# Side-chain requirements for binding a snake venom metalloproteinase

A metalloproteinase cleft poses a mixed chemical problem: histidines, charged side chains and exposed backbone lie beside hydrophobic patches, and a binder must suit them all within a small area. The target here was the Peptidase M12B domain of zinc metalloproteinase-disintegrin-like 4a from Crotalus adamanteus, and the starting design was an 89-residue minibinder. All structures and changes in binding were predicted by computation, and none was checked by measurement.

Target sequence: KYVKLFLVADYIMYLKYGRNLTAVRTRMYDIVNVITPIYHRMNIHVALVGLEIWSNTDKIIVQSSADVTLNLFGNWRATDLLRRKSHDNAQLLTGINFNGPTAGLAYLGGICNTMYSAGIVQDHSKIHHLVAIAMAHEMGHNLGMDHDKDTCTCGTRPCVMAGALSCEASFLFSDCSQKDHREFLIKNMPQCILKKP

Starting binder sequence: GFEEFKERLLRELIGVIARSGNKEAKRILREFRRKAKKAKSKKERDRAAKDMLKELVPLVFREARKGMTEFIEELEPLYYKLTALFNSN

Predicted structure:
């Protein structure tokens, strides 16, 4: 399976990193470099096919309400980004603090959909691999994976699809995530990721 | 509130399914209603809703491939928004 990933960083990210495009770009690459091996263990090859930093003005009104921001991002992706850059999935990395305890939000099973193959992720930690796990989590929702139940395991640490944030999070998907994704593939045959690039 | 918004979207989704001619969607809705009627807590009712959304996944994919009918045009946005709200992290 092959996922062409596009990343977007918002204006708040740009400000957060001292208006330094190189610093924001480096952060985004560091995050992707953690995501790719996380997904490789699932036999999913994630390739970063582009990135965009909103260093002048945001292209959507990024808001602390995650559901509103996700809907705006999905719409912008469909009407702007997808028309200029071919990709299978897009994730917004934002410097805003979302309301409540959430670090991100994504549509379940949205992969390959022009409107719903999208997620949003808060840059919630200085530790880039924790943000990468959060992004892998939202991508997992797009790929048909639910939150882990108490019986799900990947060892002794919380897995990628755990329902709550943890600084002790693992780089591993649980047995439940593997089953969810396998069932999703069989039932839905998402064509954009089943073709070799 | 947030819970009122989730309930309103869920009612809209149920309405779309109920007035459709889609027998598979109606079967899924009947199973949801049975589970929801037996639920003794909000947690159990939310579980029933999540189960219904999960069962709808292959139906949404299949119907979207057939083109944008009135049914899928109404169903798809409600479905995806609800999946995000029930799986917020």
């Amino acid at each position: 399976k092959y996922v062409k990933l596009f990343l977007v960083a918002d204006y708040i990210m740009y400000l957060k990193y001292g208006r330094n495009l190189t610093a924001v770009r480096t952060r985004m690459y560091d995050i992707v470099n953690v995501i790719t091996p996380i997904y490789h263990r699932m036999n999913i090859h994630v390739a970063l096919v582009g990135l965009e930093i909103w260093s002048n003005t945001d292209k959507i009104i990024v808001q602390s309400s995650a559901d509103v921001t996700l809907n705006l991002f999905g719409n912008w992706r469909a009407t702007d980004l997808l028309r200029r850059k071919s990709h299978d999935n897009a994730q917004l990395l934002t410097g805003i603090n979302f309301n409540g305890p959430t670090a991100g939000l994504a549509y379940l099973g949205g992969i390959c959909n022009t409107m719903y193959s999208a997620g949003i992720v808060q840059d919630h930690s200085k530790i880039h691999h924790l943000v990468a796990i959060a992004m892998a989590h939202e991508m997992g929702h797009n790929l048909g994976m639910d939150h882990d139940k108490d019986t799900c395991t990947c060892g002794t640490r919380p897995c990628v699809m755990a329902g709550a944030l943890s600084c002790e999070a693992s780089f591993l998907f649980s047995d439940c995530s593997q089953k969810d994704h396998r069932e999703f593939l069989i039932k839905n045959m998402p064509q954009c990721i089943l073709k070799k690039p | 509130g947030f819970e009122e918004f989730k309930e309103r979207l869920l009612r809209e989704l149920i309405g779309v399914i109920a007035r459709s001619g889609n027998k598979e969607a109606k079967r899924i809705l009947r199973e949801f209603r049975r589970k929801a009627k037996k639920a003794k807590s909000k947690k159990e009712r939310d579980r029933a809703a999540k189960d219904m959304l999960k069962e709808l996944v292959p139906l949404v994919f299949r119907e979207a491939r057939k083109g944008m009918t009135e049914f899928i045009e109404e169903l798809e946005p409600l479905y995806y928004k609800l999946t995000a709200l029930f799986n917020s992290n």

Helix 3 of the binder lay against the target helix bearing D180, F184, K187 and N188. Helix 4 followed the target's strand and loop from L105 to Y116 and reached H141 of its zinc-binding motif. Each trial made a mutation in the best design so far, termed the template, and compared the two.

## Helix 4 along the cleft

The first trial, Y80L, replaced a binder tyrosine that rested against target Y107, G110 and Y116 and hydrogen-bonded to the backbone of G109. The predicted binding advantage went to the template by a wide margin. The variant could not be placed reliably on the target, but leucine presumably lacked the reach, flat ring or hydroxyl needed along this loop.

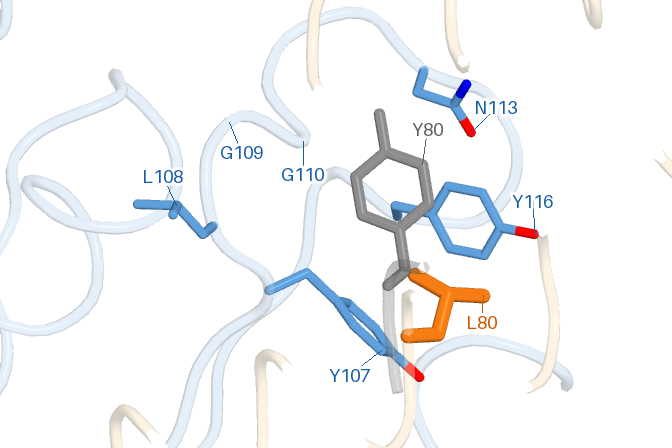
Y80L near target Y107, G109, G110 and Y116, with the old side chain in gray, the new one in orange and target residues in blue. Here and below, any dashes link polar atoms that lie close in one sampled model; the description keeps to bonds found in a majority of the models.

A84S added a hydroxyl to a binder alanine that sat against target L105 and Y107. In comparison to the template, this binder showed a large loss of predicted affinity. No dependable model of the complex emerged. A plausible cost was the burial of a polar group against hydrophobic side chains.

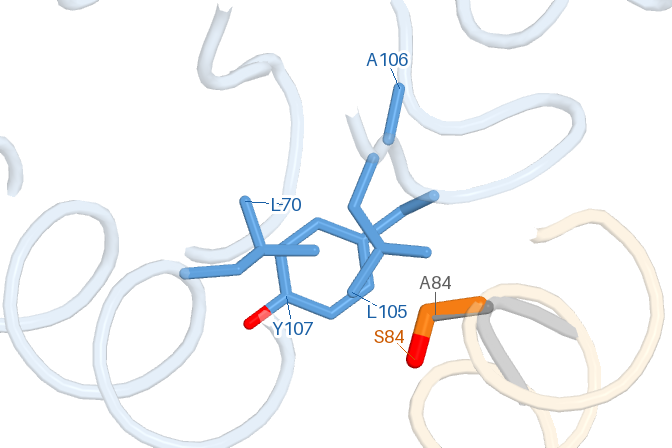
A84S beside target L70, L105, A106 and Y107.

A84V offered the same two target residues a larger, branched hydrocarbon. In simulations of the complex, the variant was predicted to bind less favorably than the template, and its position was uncertain. The penalty was milder than for serine, suggesting that the site tolerated extra bulk better than polarity, although alanine suited it best.

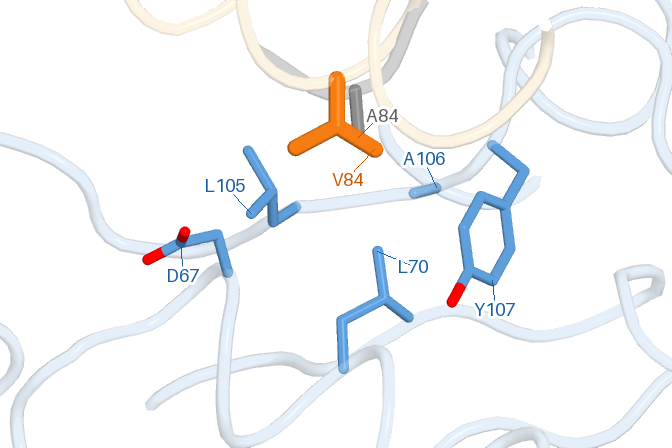
A84V among target D67, L70, L105, A106 and Y107.

Y80F kept the binder ring that met target Y107, G110 and Y116 but removed the hydroxyl that bonded to G109. Computed binding strongly favored the template, and the variant had no well-defined placement. Since both leucine and phenylalanine fared poorly, hydrophobic contact alone seemed insufficient, and the hydroxyl probably helped to seat the helix.

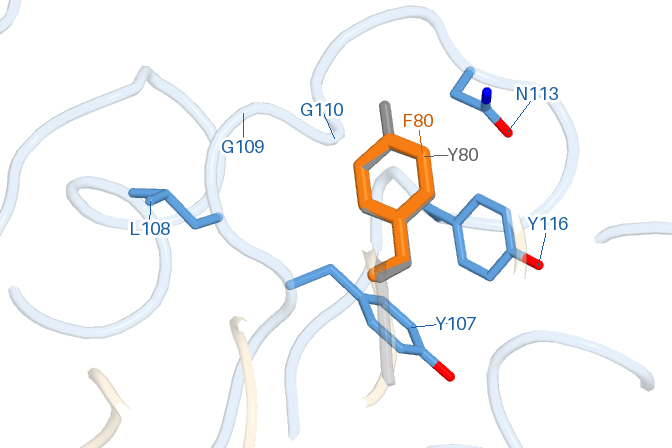
Y80F against the target loop containing Y107, G109, G110 and Y116.

N87D placed a negative charge on a binder residue that touched target H141. Relative to the template, predicted affinity fell sharply. The model was too uncertain to assign new contacts, but the two side chains are so similar in shape that the charge, or the loss of the amide hydrogen-bond donor, was the likely cause.

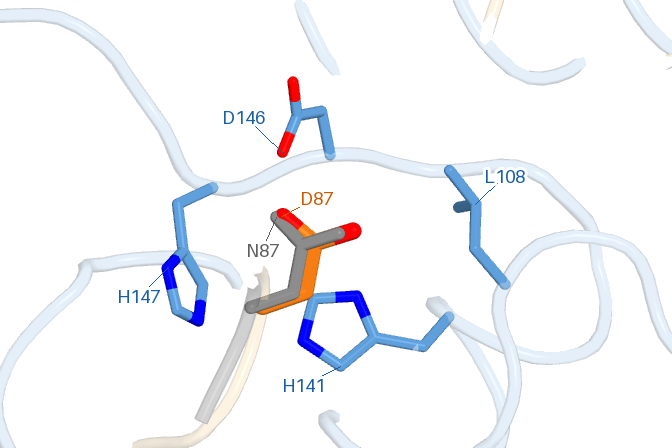
N87D with target L108, H141, D146 and H147.

## The surface around target G109 and F184

On binder helix 3, V57Y put a long aromatic side chain in place of a valine that leaned on target F184. The modelled variant bound about as favorably as the template and was not retained. The tyrosine contacted target G109, F184 and N188 and hydrogen-bonded to the G109 backbone. These additions may have only repaid the cost of accommodating and desolvating a larger residue.

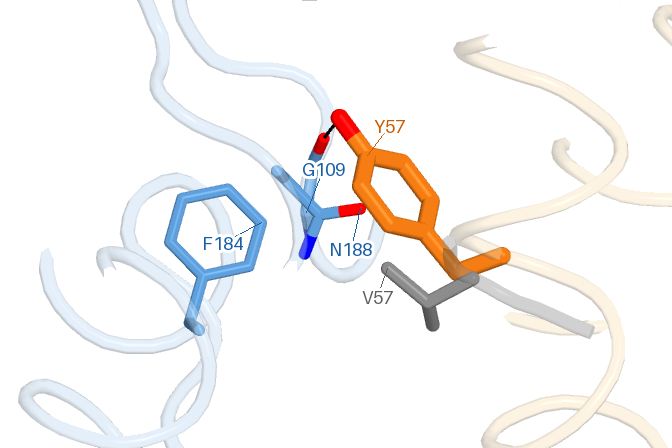
V57Y near target G109, F184 and N188.

P58D exchanged a binder proline lying against target K187 for an aspartate. In predicted binding, variant and template were roughly tied, so the proline stayed. The aspartate kept the K187 contact, formed a salt bridge with it and hydrogen-bonded to target N188, while binder V57 lost touch with target F184. The polar gains may thus have been offset by lost packing.

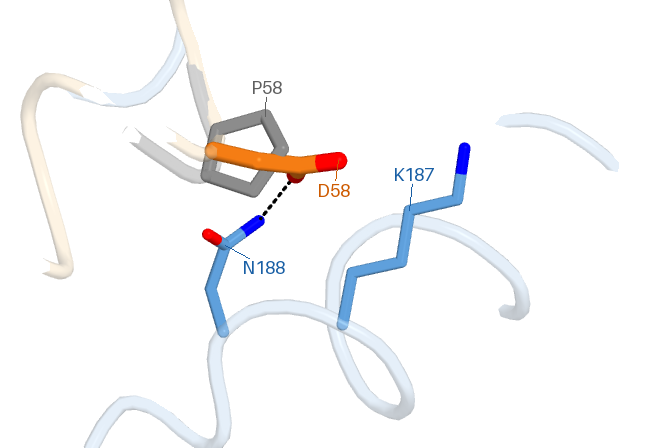
P58D beside target K187 and N188.

On helix 4, T83L replaced a binder threonine that both touched target L108 and hydrogen-bonded to its backbone. Compared with the template, the variant suffered a large loss of computed affinity. It yielded no reliable bound structure. Leucine has no hydroxyl for that bond, and its bulk may also have held the helix away from the loop.

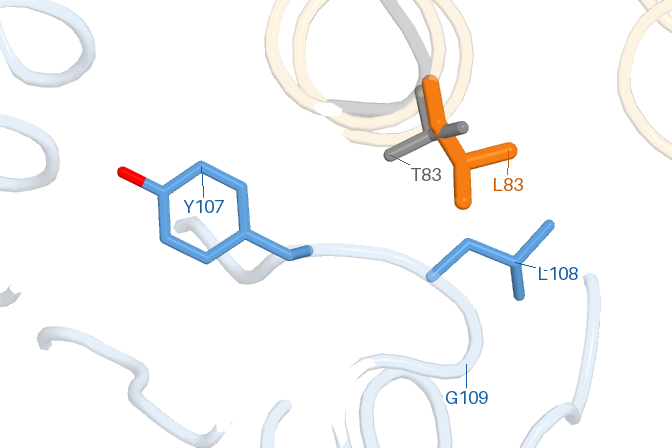
T83L laid onto the earlier design's pose, with target Y107, L108 and G109.

F61W enlarged a ring on binder helix 3 that rested on target F184 and N188. In simulations, this variant was predicted to bind far more favorably than the template, and it became the new template. The tryptophan kept both contacts, reached target I111 and P190, and hydrogen-bonded to the G109 backbone. Binder K54 also gained contact with target D146. The indole probably suited this site because it combines a broad hydrophobic face with an NH able to satisfy a backbone carbonyl.

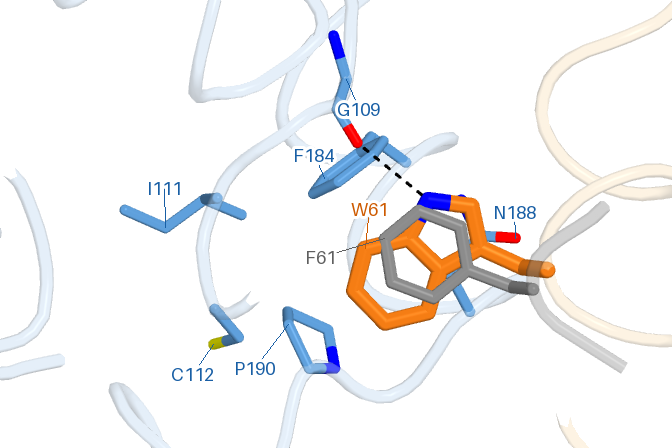
F61W among target G109, I111, F184, N188 and P190.

## The polar rim

With W61 in place, R65P removed a binder arginine that hydrogen-bonded to the backbone of target N188. The template held a large advantage in predicted binding. The proline made no persistent contact with the target and, having no backbone NH, may also have distorted helix 3. The trial could not separate these effects.

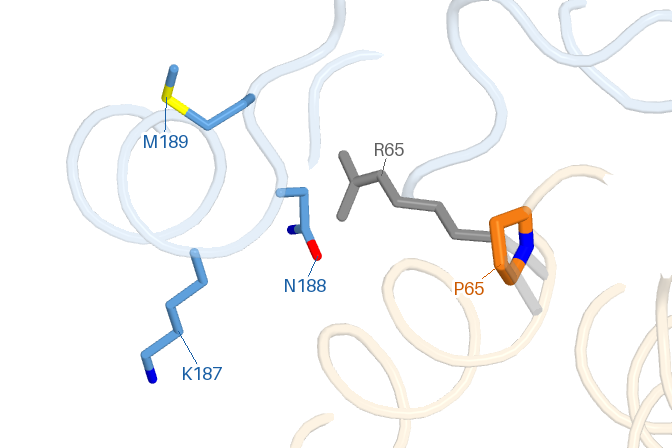
R65P near target K187, N188 and M189.

E76R reversed the charge of a binder glutamate on helix 4 that hydrogen-bonded to target N113 and lay against Y116. In comparison to the template, expected affinity dropped steeply. The variant's placement was unresolved. Arginine is longer and donates hydrogen bonds where glutamate accepts them, so it probably could not reproduce the pairing with N113.

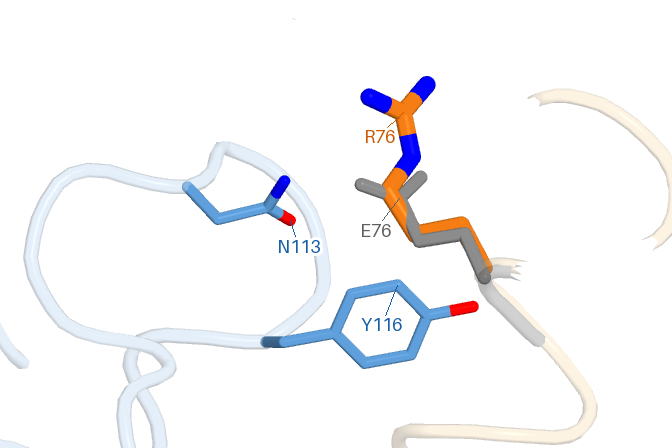
E76R beside target N113 and Y116.

K54N shortened and neutralized a binder lysine that touched target D146 and formed a salt bridge with D180. The variant's computed binding was less favorable than the template's. The asparagine hydrogen-bonded to target D146, while binder K50 gained a salt bridge to that residue and a hydrogen bond to target H147. These apparently did not make up for the loss of a long, positive side chain between two acidic groups.

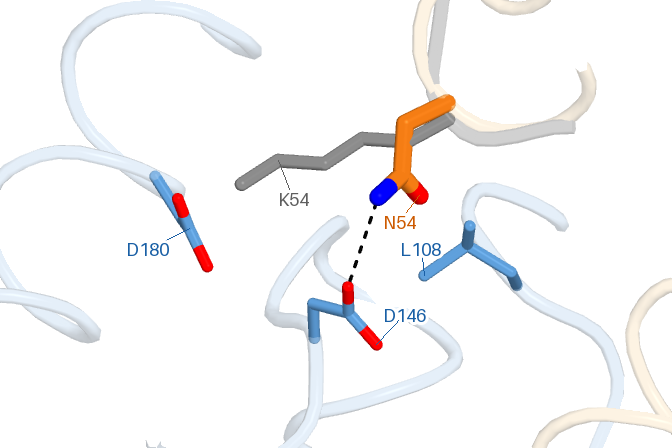
K54N with target L108, D146 and D180.

## The target histidines and L108

N87D was then tried on the W61 template, where the binder asparagine touched target H141 and its backbone hydrogen-bonded to H147. Predicted binding again heavily favored the template. The aspartate kept contact with H141 and hydrogen-bonded to it, but lay close to target D146. Repulsion between the carboxylates could explain both this result and the earlier one.

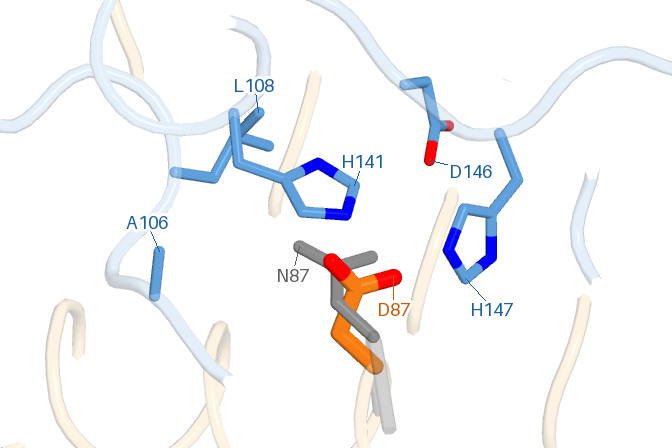
N87D among target A106, L108, H141, D146 and H147.

N87F replaced the same asparagine, beside target H141 and H147, with a nonpolar ring. Relative to the template, the variant showed a large gain in predicted affinity and was carried forward. The phenylalanine lay against target L108, H141 and D146, and its backbone hydrogen-bonded to both histidines. An uncharged ring probably filled this space without the repulsion that aspartate met. The gain came even though binder D51 now sat near the like charge of target D146.

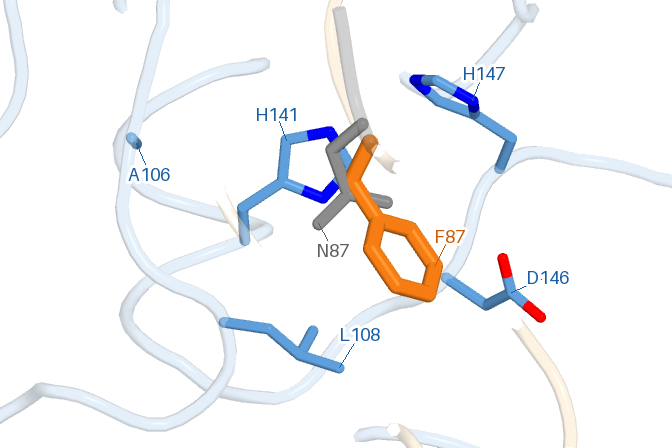
N87F among target A106, L108, H141, D146 and H147.

Y79F removed the hydroxyl from a binder tyrosine that only grazed target L108. In simulations, the variant was predicted to bind more favorably than the template, and the mutation was kept. The phenylalanine made the same marginal contact, so the contacts did not explain the improvement.

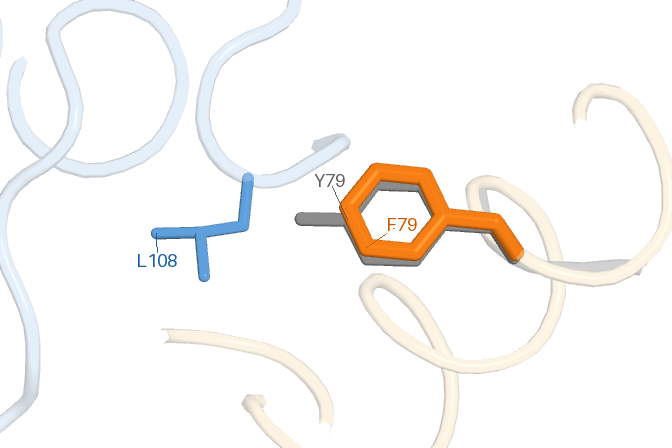
Y79F beside target L108.

## The interface as a whole

The best design carried F61W/Y79F/N87F and was predicted to bind far better than the starting design, with a confidently modelled interface.

Final binder sequence: GFEEFKERLLRELIGVIARSGNKEAKRILREFRRKAKKAKSKKERDRAAKDMLKELVPLVWREARKGMTEFIEELEPLFYKLTALFFSN

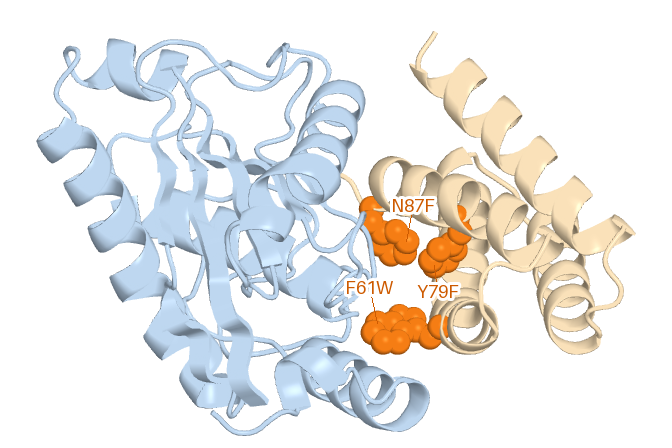
The final complex, with the target in pale blue, the binder in pale orange and the side chains of F61W/Y79F/N87F as orange spheres.

The predictions favored two aromatic anchors on the binder. Tryptophan at 61 spanned target I111, F184, N188 and P190 while bonding to the G109 backbone, and phenylalanine at 87 covered target L108 and H141. Helix 4 also did best with alanine at 84, threonine at 83 and tyrosine at 80, although the hydrogen bond from Y80 to target G109 was absent from the final model. At the peripheral position 79, phenylalanine was preferred to tyrosine.

Around this core, the models favored binder K54 between target D146 and D180, binder R65 against the backbone of target N188 and M189, and binder E76 paired with target N113. Binder positions 57 and 58 tolerated the mutations tried, but the added contacts brought no predicted benefit. The predictions argued against negative charge at 87, added polarity or bulk at 84, nonpolar replacements at 80 or 83, charge reversal at 76, proline at 65 and a short, neutral side chain at 54.